# Mutating a minibinder against a DUF2750 protein

Our target was a DUF2750 domain-containing protein from Salinisphaeraceae.

Target sequence: MDDTENANTRAERFLREAADNQQVWGLTDGDGWAVCGDDDITTVVLWSQRPEAEAALPRFPGYATAAIEFVTLVEAILPALARHGVWVGANLTPELAGLDLDPEELRAALQDSRS

Starting minibinder, our first baseline: SPYADEELVERIEEFLERNPEISGWNGFLLKVILMRAERAYERMKRRGASEEELAELKERVNAYLRDFLEEIKELAAR

Backbone model:
């Protein structure tokens, strides 16, 4: 039931809530992080709220939610993803629908939302 | 492995095991690199790529892995 929230609105909420909460949520199986995408695009899936990350768990058997500190995301993770051509799906629906975001642009936008 | 030097991959894995402070996301990135290499290899095989073309893919993957190993060594040295 996302009738009032489109892909752009979900991405904007990710920016705002990640800064407000000072953390985001990914899914991990202890060895790696959940991804979606196709042969040409690898996308790490992240949410600003834990319940939204939990809603995606049926698509990732064996995974659990894990918090990622905002500073770690902005200063270490997004630059590493950018260097290796890995995209971010921010606040995707439980069906994993939404935008694949460029990690360098996402990092810049997250830094701006600190203010 | 037809798309990656297994000894090089093992060296990267062992380095990450010895450096747990950098291992989580960099271990994940190694898996992404290898997944992409496997997919590229399978695509090329489906299209009838020659043995020479497959060997060139493997060398590009190994060059990338060598660069990745240097990257994580620099991260660990900080």
């Amino acid at each position: 039931m996302d009738d009032t929230e489109n892909a752009n609105t979900r991405a904007e909420r990710f920016l705002r809530e990640a800064a407000d909460n000072q953390q985001v949520w990914g899914l991990t199986d202890g060895d790696g992080w959940a991804v979606c995408g196709d042969d040409d695009i690898t996308t790490v899936v992240l949410w600003s709220q834990r319940p939204e990350a939990e809603a995606a768990l049926p698509r990732f058997p064996g995974y659990a939610t894990a918090a990622i500190e905002f500073v770690t995301l902005v200063e270490a993770i997004l630059p590493a993803l950018a260097r290796h051509g890995v995209w971010v799906g921010a606040n995707l629906t439980p069906e994993l629908a939404g935008l694949d975001l460029d990690p360098e642009e996402l990092r810049a936008a997250l830094q701006d939302s600190r203010s | 492995s037809p798309y990656a030097d297994e000894e090089l991959v093992e060296r990267i894995e062992e380095f990450l095991e010895r450096n747990p402070e950098i291992s989580g996301w960099n271990g994940f990135l190694l898996k992404v690199i290898l997944m992409r290499a496997e997919r590229a290899y399978e695509r090329m095989k489906r299209r009838g790529a020659s043995e020479e073309e497959l060997a060139e893919l493997k060398e590009r993957v190994n060059a990338y892995l060598r660069d990745f190993l240097e990257e994580i060594k620099e991260l660990a040295a900080r």

Every structure and binding outcome here was predicted computationally, and none was measured.

## M35L and R36N

Carrying M35L and R36N, the modelled complex appeared far less stable than the baseline. On the binder's second helix, Met35 had only grazed target Thr42, while Arg36 had hydrogen-bonded to that threonine and to the backbone of target His84 and Gly85. Asparagine was probably too short for that reach, though the leucine may have contributed. The mutant could not be placed reliably on the target, and the baseline stayed.

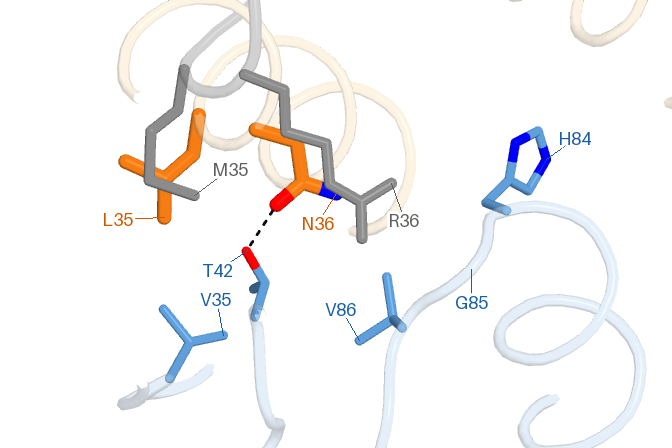
R36N and M35L near target Thr42, His84 and Gly85, with old side chains in gray, new ones in orange and target residues in blue. Dashes in these pictures mark polar contacts in a single prediction; the text goes by what most predictions agree on, which may be fewer bonds.

## S1M, E38R and R39N

Swapping in S1M, E38R and R39N left a weaker predicted binder, which was set aside. Binder positions 1 and 38 made no lasting contact before or after. On the second helix, Arg39 had brushed target Asp38 and Asp39, whereas asparagine brushed only the latter. Removing a positive charge beside this acidic loop may have hurt, and binder Trp25 also lost its contact with target Ile68.

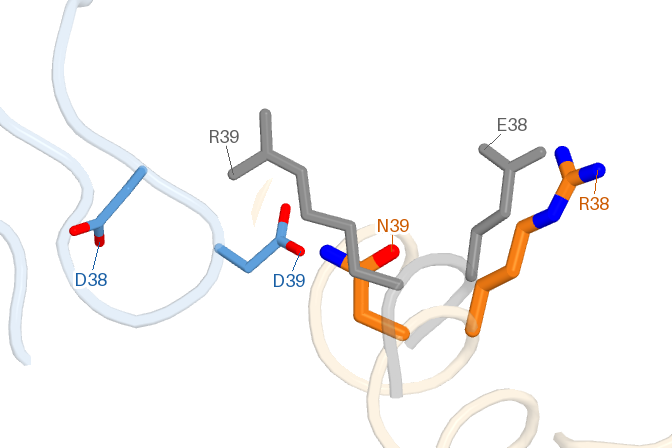
R39N and E38R beside target Asp38 and Asp39.

## S1M, E17R and S23A

Following S1M, E17R and S23A, predicted binding was essentially unaltered. These positions lay at the binder's N-terminus, in its first helix and in its second, and none engaged the target steadily in either form. The starting design remained the baseline.

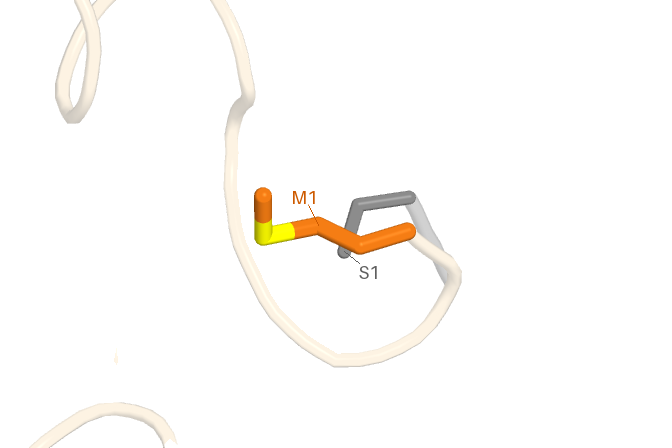
S1M, with no target residue close enough to draw.

## K31R, V32I and E71P

According to the prediction, K31R, V32I and E71P made the binder far worse at holding the target. Binder Lys31 had hydrogen-bonded to the backbone of target Asp31, and binder Val32 had rested against target Thr42. From the binder's third helix, Glu71 had formed a salt bridge with target Arg83 and a hydrogen bond with target His84.

The mutant had no convincing binding mode and was dropped. Proline was the natural suspect, since it removes the charge and disrupts helices, but the milder substitutions were not tested separately.

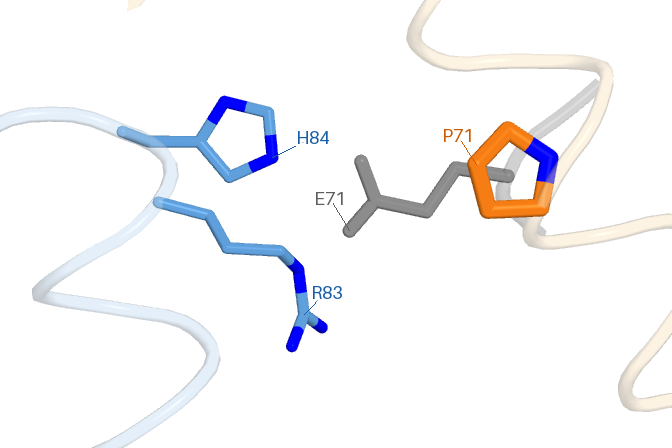
E71P near target Arg83 and His84, with the mutant laid onto the earlier design's pose.

## F28M, K31E and R36A

With F28M, K31E and R36A, the computed complex looked much less stable than the baseline. Binder Phe28, on the second helix, had nestled against target Gly32, Trp33, Val35 and Val44. Methionine gave up that ring, glutamate put a negative charge near target Asp31, and alanine could not supply the side-chain hydrogen bonds of binder Arg36. Any of these might explain why no dependable placement emerged, and none was kept.

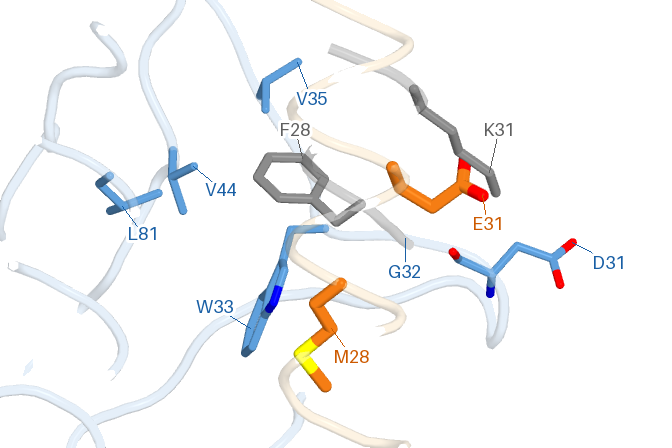
F28M and K31E near target Asp31, Trp33, Val35 and Val44.

## F28L, M35I and R43E

Introducing F28L, M35I and R43E gave a far weaker predicted binder, so the baseline held. Leucine kept binder position 28 hydrophobic but lacked the flat ring that had lain against target Trp33 and the nearby valines. Binder Met35 and Arg43 had only skimmed target Thr42 and Asp39, respectively, although a glutamate could repel that aspartate. The mutant's position on the target was uncertain, and these effects could not be separated.

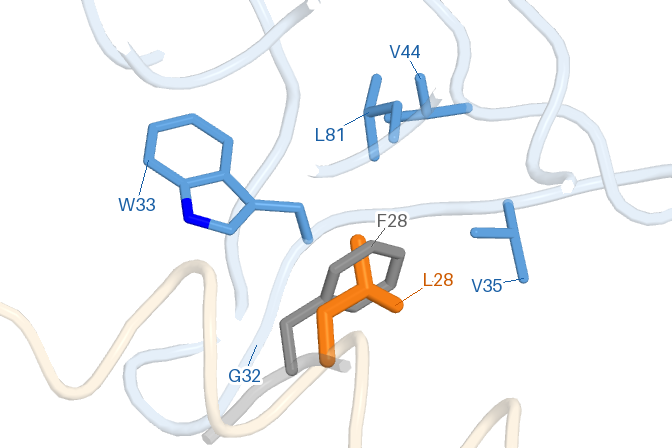
F28L among target Gly32, Trp33, Val35, Val44 and Leu81.

## E71A

After E71A alone, predicted binding was sharply reduced. Alanine removed the binder's salt bridge to target Arg83 and its hydrogen bond to target His84, and no trustworthy arrangement of the complex remained. Because alanine suits helices, this pointed to the glutamate side chain itself, whose loss could also account for the earlier proline mutant. The binder kept Glu71.

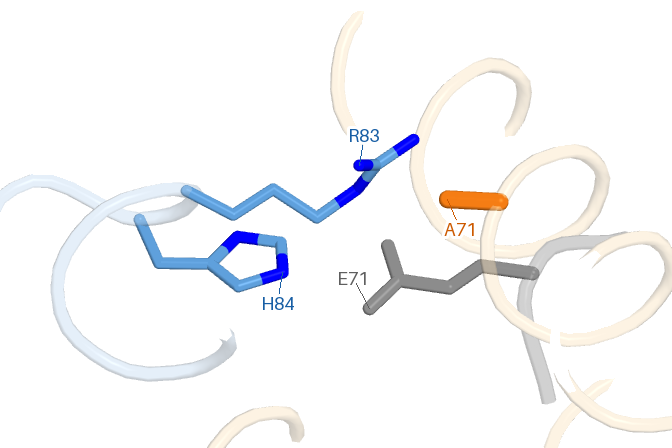
E71A opposite target Arg83 and His84.

## E52G

By the prediction, E52G made the binder about as good at holding the target as before. Neither residue at this third-helix position made sustained contact with the target. Glycine can destabilize a helix, but here it seemed tolerated. It was not carried forward.

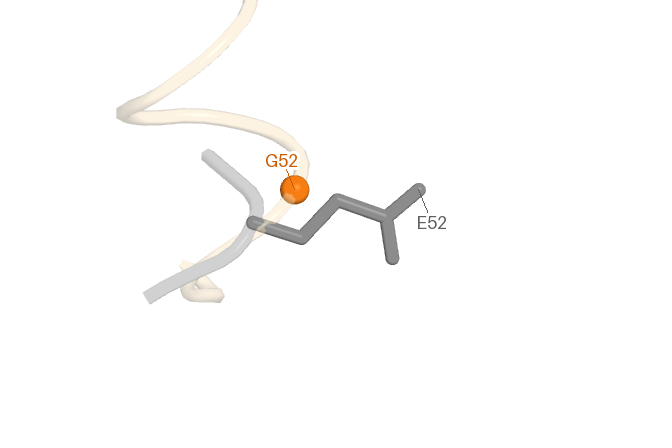
E52G, with no target residue within drawing distance.

## W25Y and F68Y

Carrying W25Y and F68Y, the predicted complex appeared far less stable than the baseline. Binder Trp25, on the second helix, had filled a hydrophobic patch formed by target Trp33, Val44, Ile68, Ile77 and Leu81. Tyrosine, smaller and more polar, would probably cover it less well. On the third helix, binder Phe68 had leaned on target His84, where an added hydroxyl might also fit poorly. The mutant found no well-defined fit and was discarded.

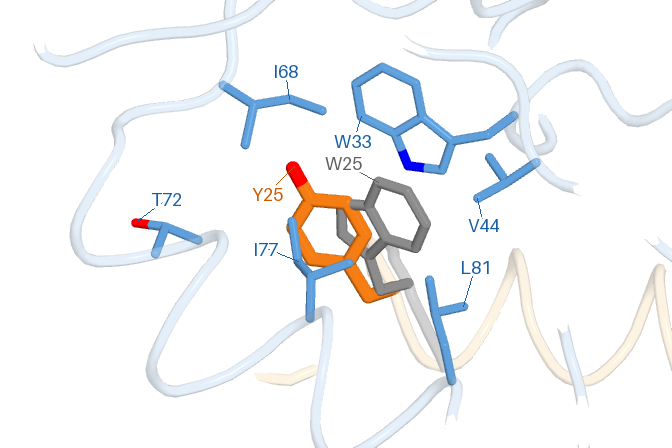
W25Y amid target Trp33, Val44, Ile68, Ile77 and Leu81.

## F28Q, V32A and R36Q

Swapping in F28Q, V32A and R36Q left the binder much weaker in the prediction. A polar amide replaced the ring facing target Trp33, Val35 and Val44, alanine offered less surface to target Thr42, and glutamine lacked arginine's charge and reach toward the target backbone. Together they plausibly undermined the second helix's binding face. No reliable complex was obtained, and the baseline was unchanged.

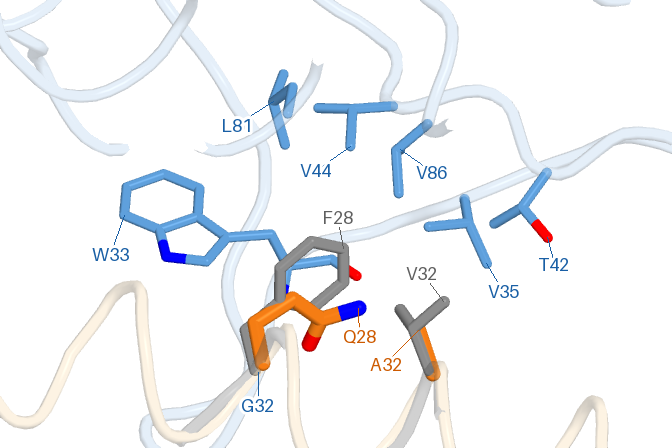
F28Q and V32A, superimposed on the earlier design's pose, near target Trp33, Val35, Thr42 and Val44.

## S1M, L8I and G24D

Following S1M, L8I and G24D, predicted binding was enhanced. Binder positions 1 and 8 still had no steady partner on the target. Gly24, early in the binder's second helix, had lacked one too, but Asp24 lay against target Trp33 and hydrogen-bonded to it. A carboxylate is a good hydrogen-bond acceptor, so this was the likeliest explanation, although G24D was never tested alone. All three mutations entered the new baseline.

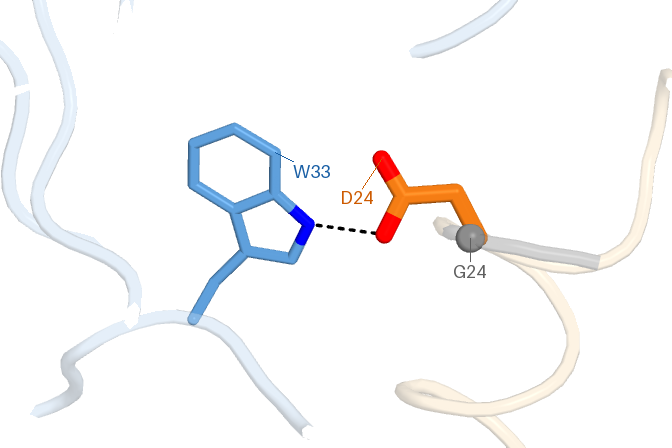
G24D beside target Trp33.

## N62T

According to the prediction, N62T left the binder's hold on the target about the same. On the third helix, neither asparagine nor threonine made a persistent target contact, which fitted the neutral result. The baseline retained Asn62.

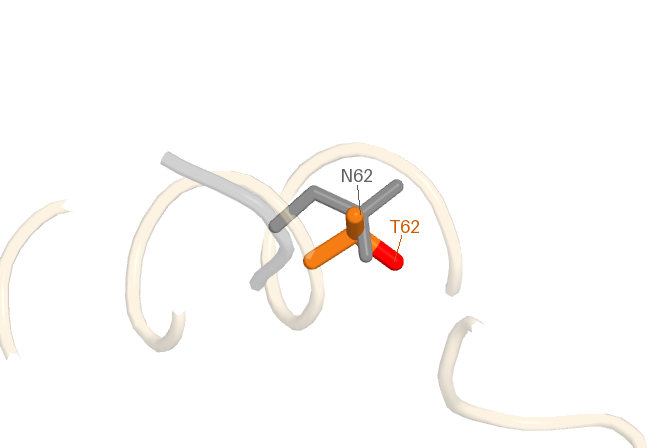
N62T, with no target residue near enough to show.

## S23A

Carrying S23A, the modelled complex appeared more stable than the baseline, and the mutation was kept. The contacts did not explain this, since neither residue touched the target steadily. Alanine may have stabilized the early part of the binder's second helix. Recall, though, that S23A had brought no gain alongside S1M and E17R, so its benefit perhaps depended on the neighbouring Asp24, or had been masked in that combination.

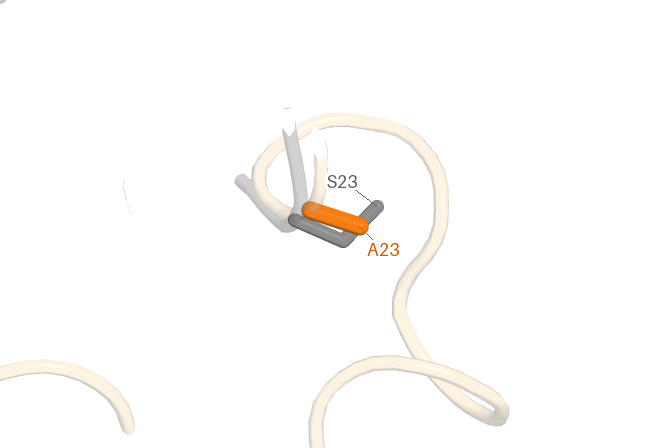
S23A, with no target residue close enough to appear.

## M35K and L75A

Introducing M35K and L75A gave a stronger predicted binder, which became the baseline. Binder Met35 had grazed target Thr42, and binder Leu75, on the third helix, had grazed target Arg83. Neither replacement kept a steady contact, but binder Arg39 now settled against target Asp39. Added positive charge near that acidic loop may have helped, or the helices may have seated differently. Neither mutation could be credited alone.

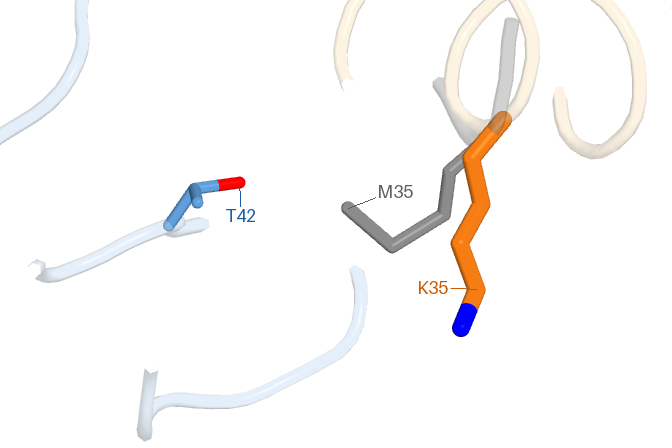
M35K near target Thr42.

## D24N, Y64Q and F68H

After D24N, Y64Q and F68H, computed binding was greatly reduced, and the baseline stood. Binder Asn24 preserved the hydrogen bond and packing with target Trp33, and binder His68 still met target His84. Binder Gln64, however, lost the packing and hydrogen bond that Tyr64 had offered that histidine from the third helix.

Elsewhere, binder Ile33 gained contact with target His84 while binder Val32 lost target Thr42, suggesting a shifted interface. Losing the tyrosine seemed the most likely cause, though it was not isolated.

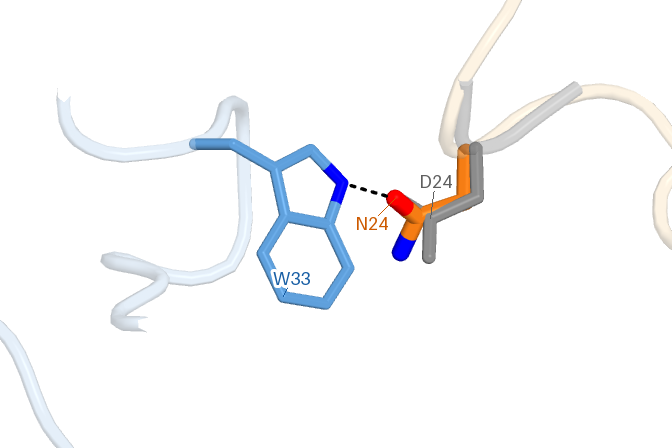
D24N next to target Trp33.

## R36N and E71Q

In the prediction, R36N and E71Q made the binder far worse at holding the target. Binder Arg36 had hydrogen-bonded to the backbone of target His84 and Gly85, while binder Glu71 had engaged target Arg83 and His84. Asparagine probably fell short, and neutral glutamine could not form the salt bridge. As with earlier mutations at either position, no credible binding geometry emerged, and the mutant was dropped.

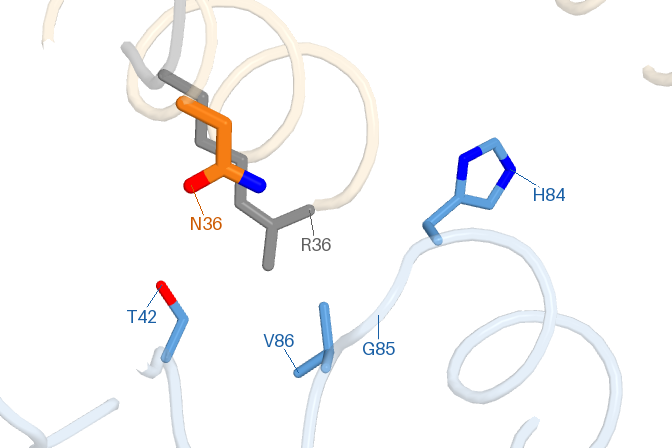
R36N near target Thr42, His84, Gly85 and Val86.

## S1M, L8I, S23A, G24D, M35K and L75A together

The best design overall carried these six mutations. It was predicted to bind far better than the starting design, with a confidently modelled interface.

Final sequence: MPYADEEIVERIEEFLERNPEIADWNGFLLKVILKRAERAYERMKRRGASEEELAELKERVNAYLRDFLEEIKEAAAR

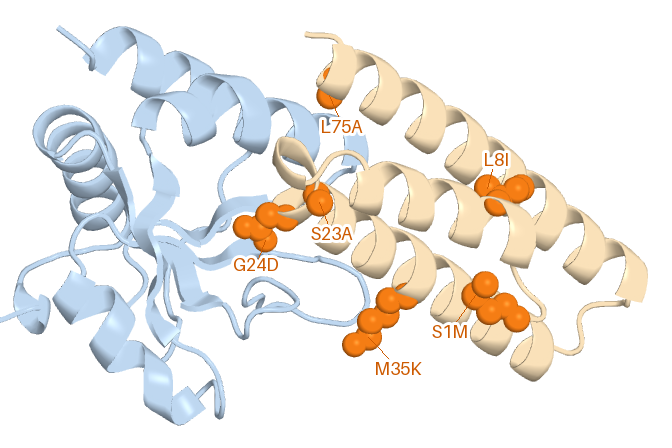
The whole final complex, with the target in pale blue, the binder in pale orange and side chains that differ from the start as orange spheres.

So what did this target want from a binder? The predictions favored large aromatic side chains on the binder's second helix: Trp25 against target Trp33, Val44, Ile68, Ile77 and Leu81, and Phe28 against target Trp33, Val35 and Val44. Binder Leu29 and Val32 extended that nonpolar face. On the third helix, they favored aromatic Tyr64 and Phe68 against target His84, and acidic Glu71 bridging target Arg83 and His84. Of these binder residues, only Glu71 was tested alone.

Around that core, they favored matched polar partners. Binder Asp24 hydrogen-bonded to target Trp33, the long binder Arg36 reached the backbone of target His84 and Gly85, and binder Lys31 and Arg39 formed salt bridges with target Asp31 and Asp39, respectively.

The predictions argued most directly against losing the binder's Glu71. The combined mutants also cautioned against shrinking its interface aromatics or making them polar, shortening its Arg36, and removing or reversing positive charges that faced the target's acidic loops.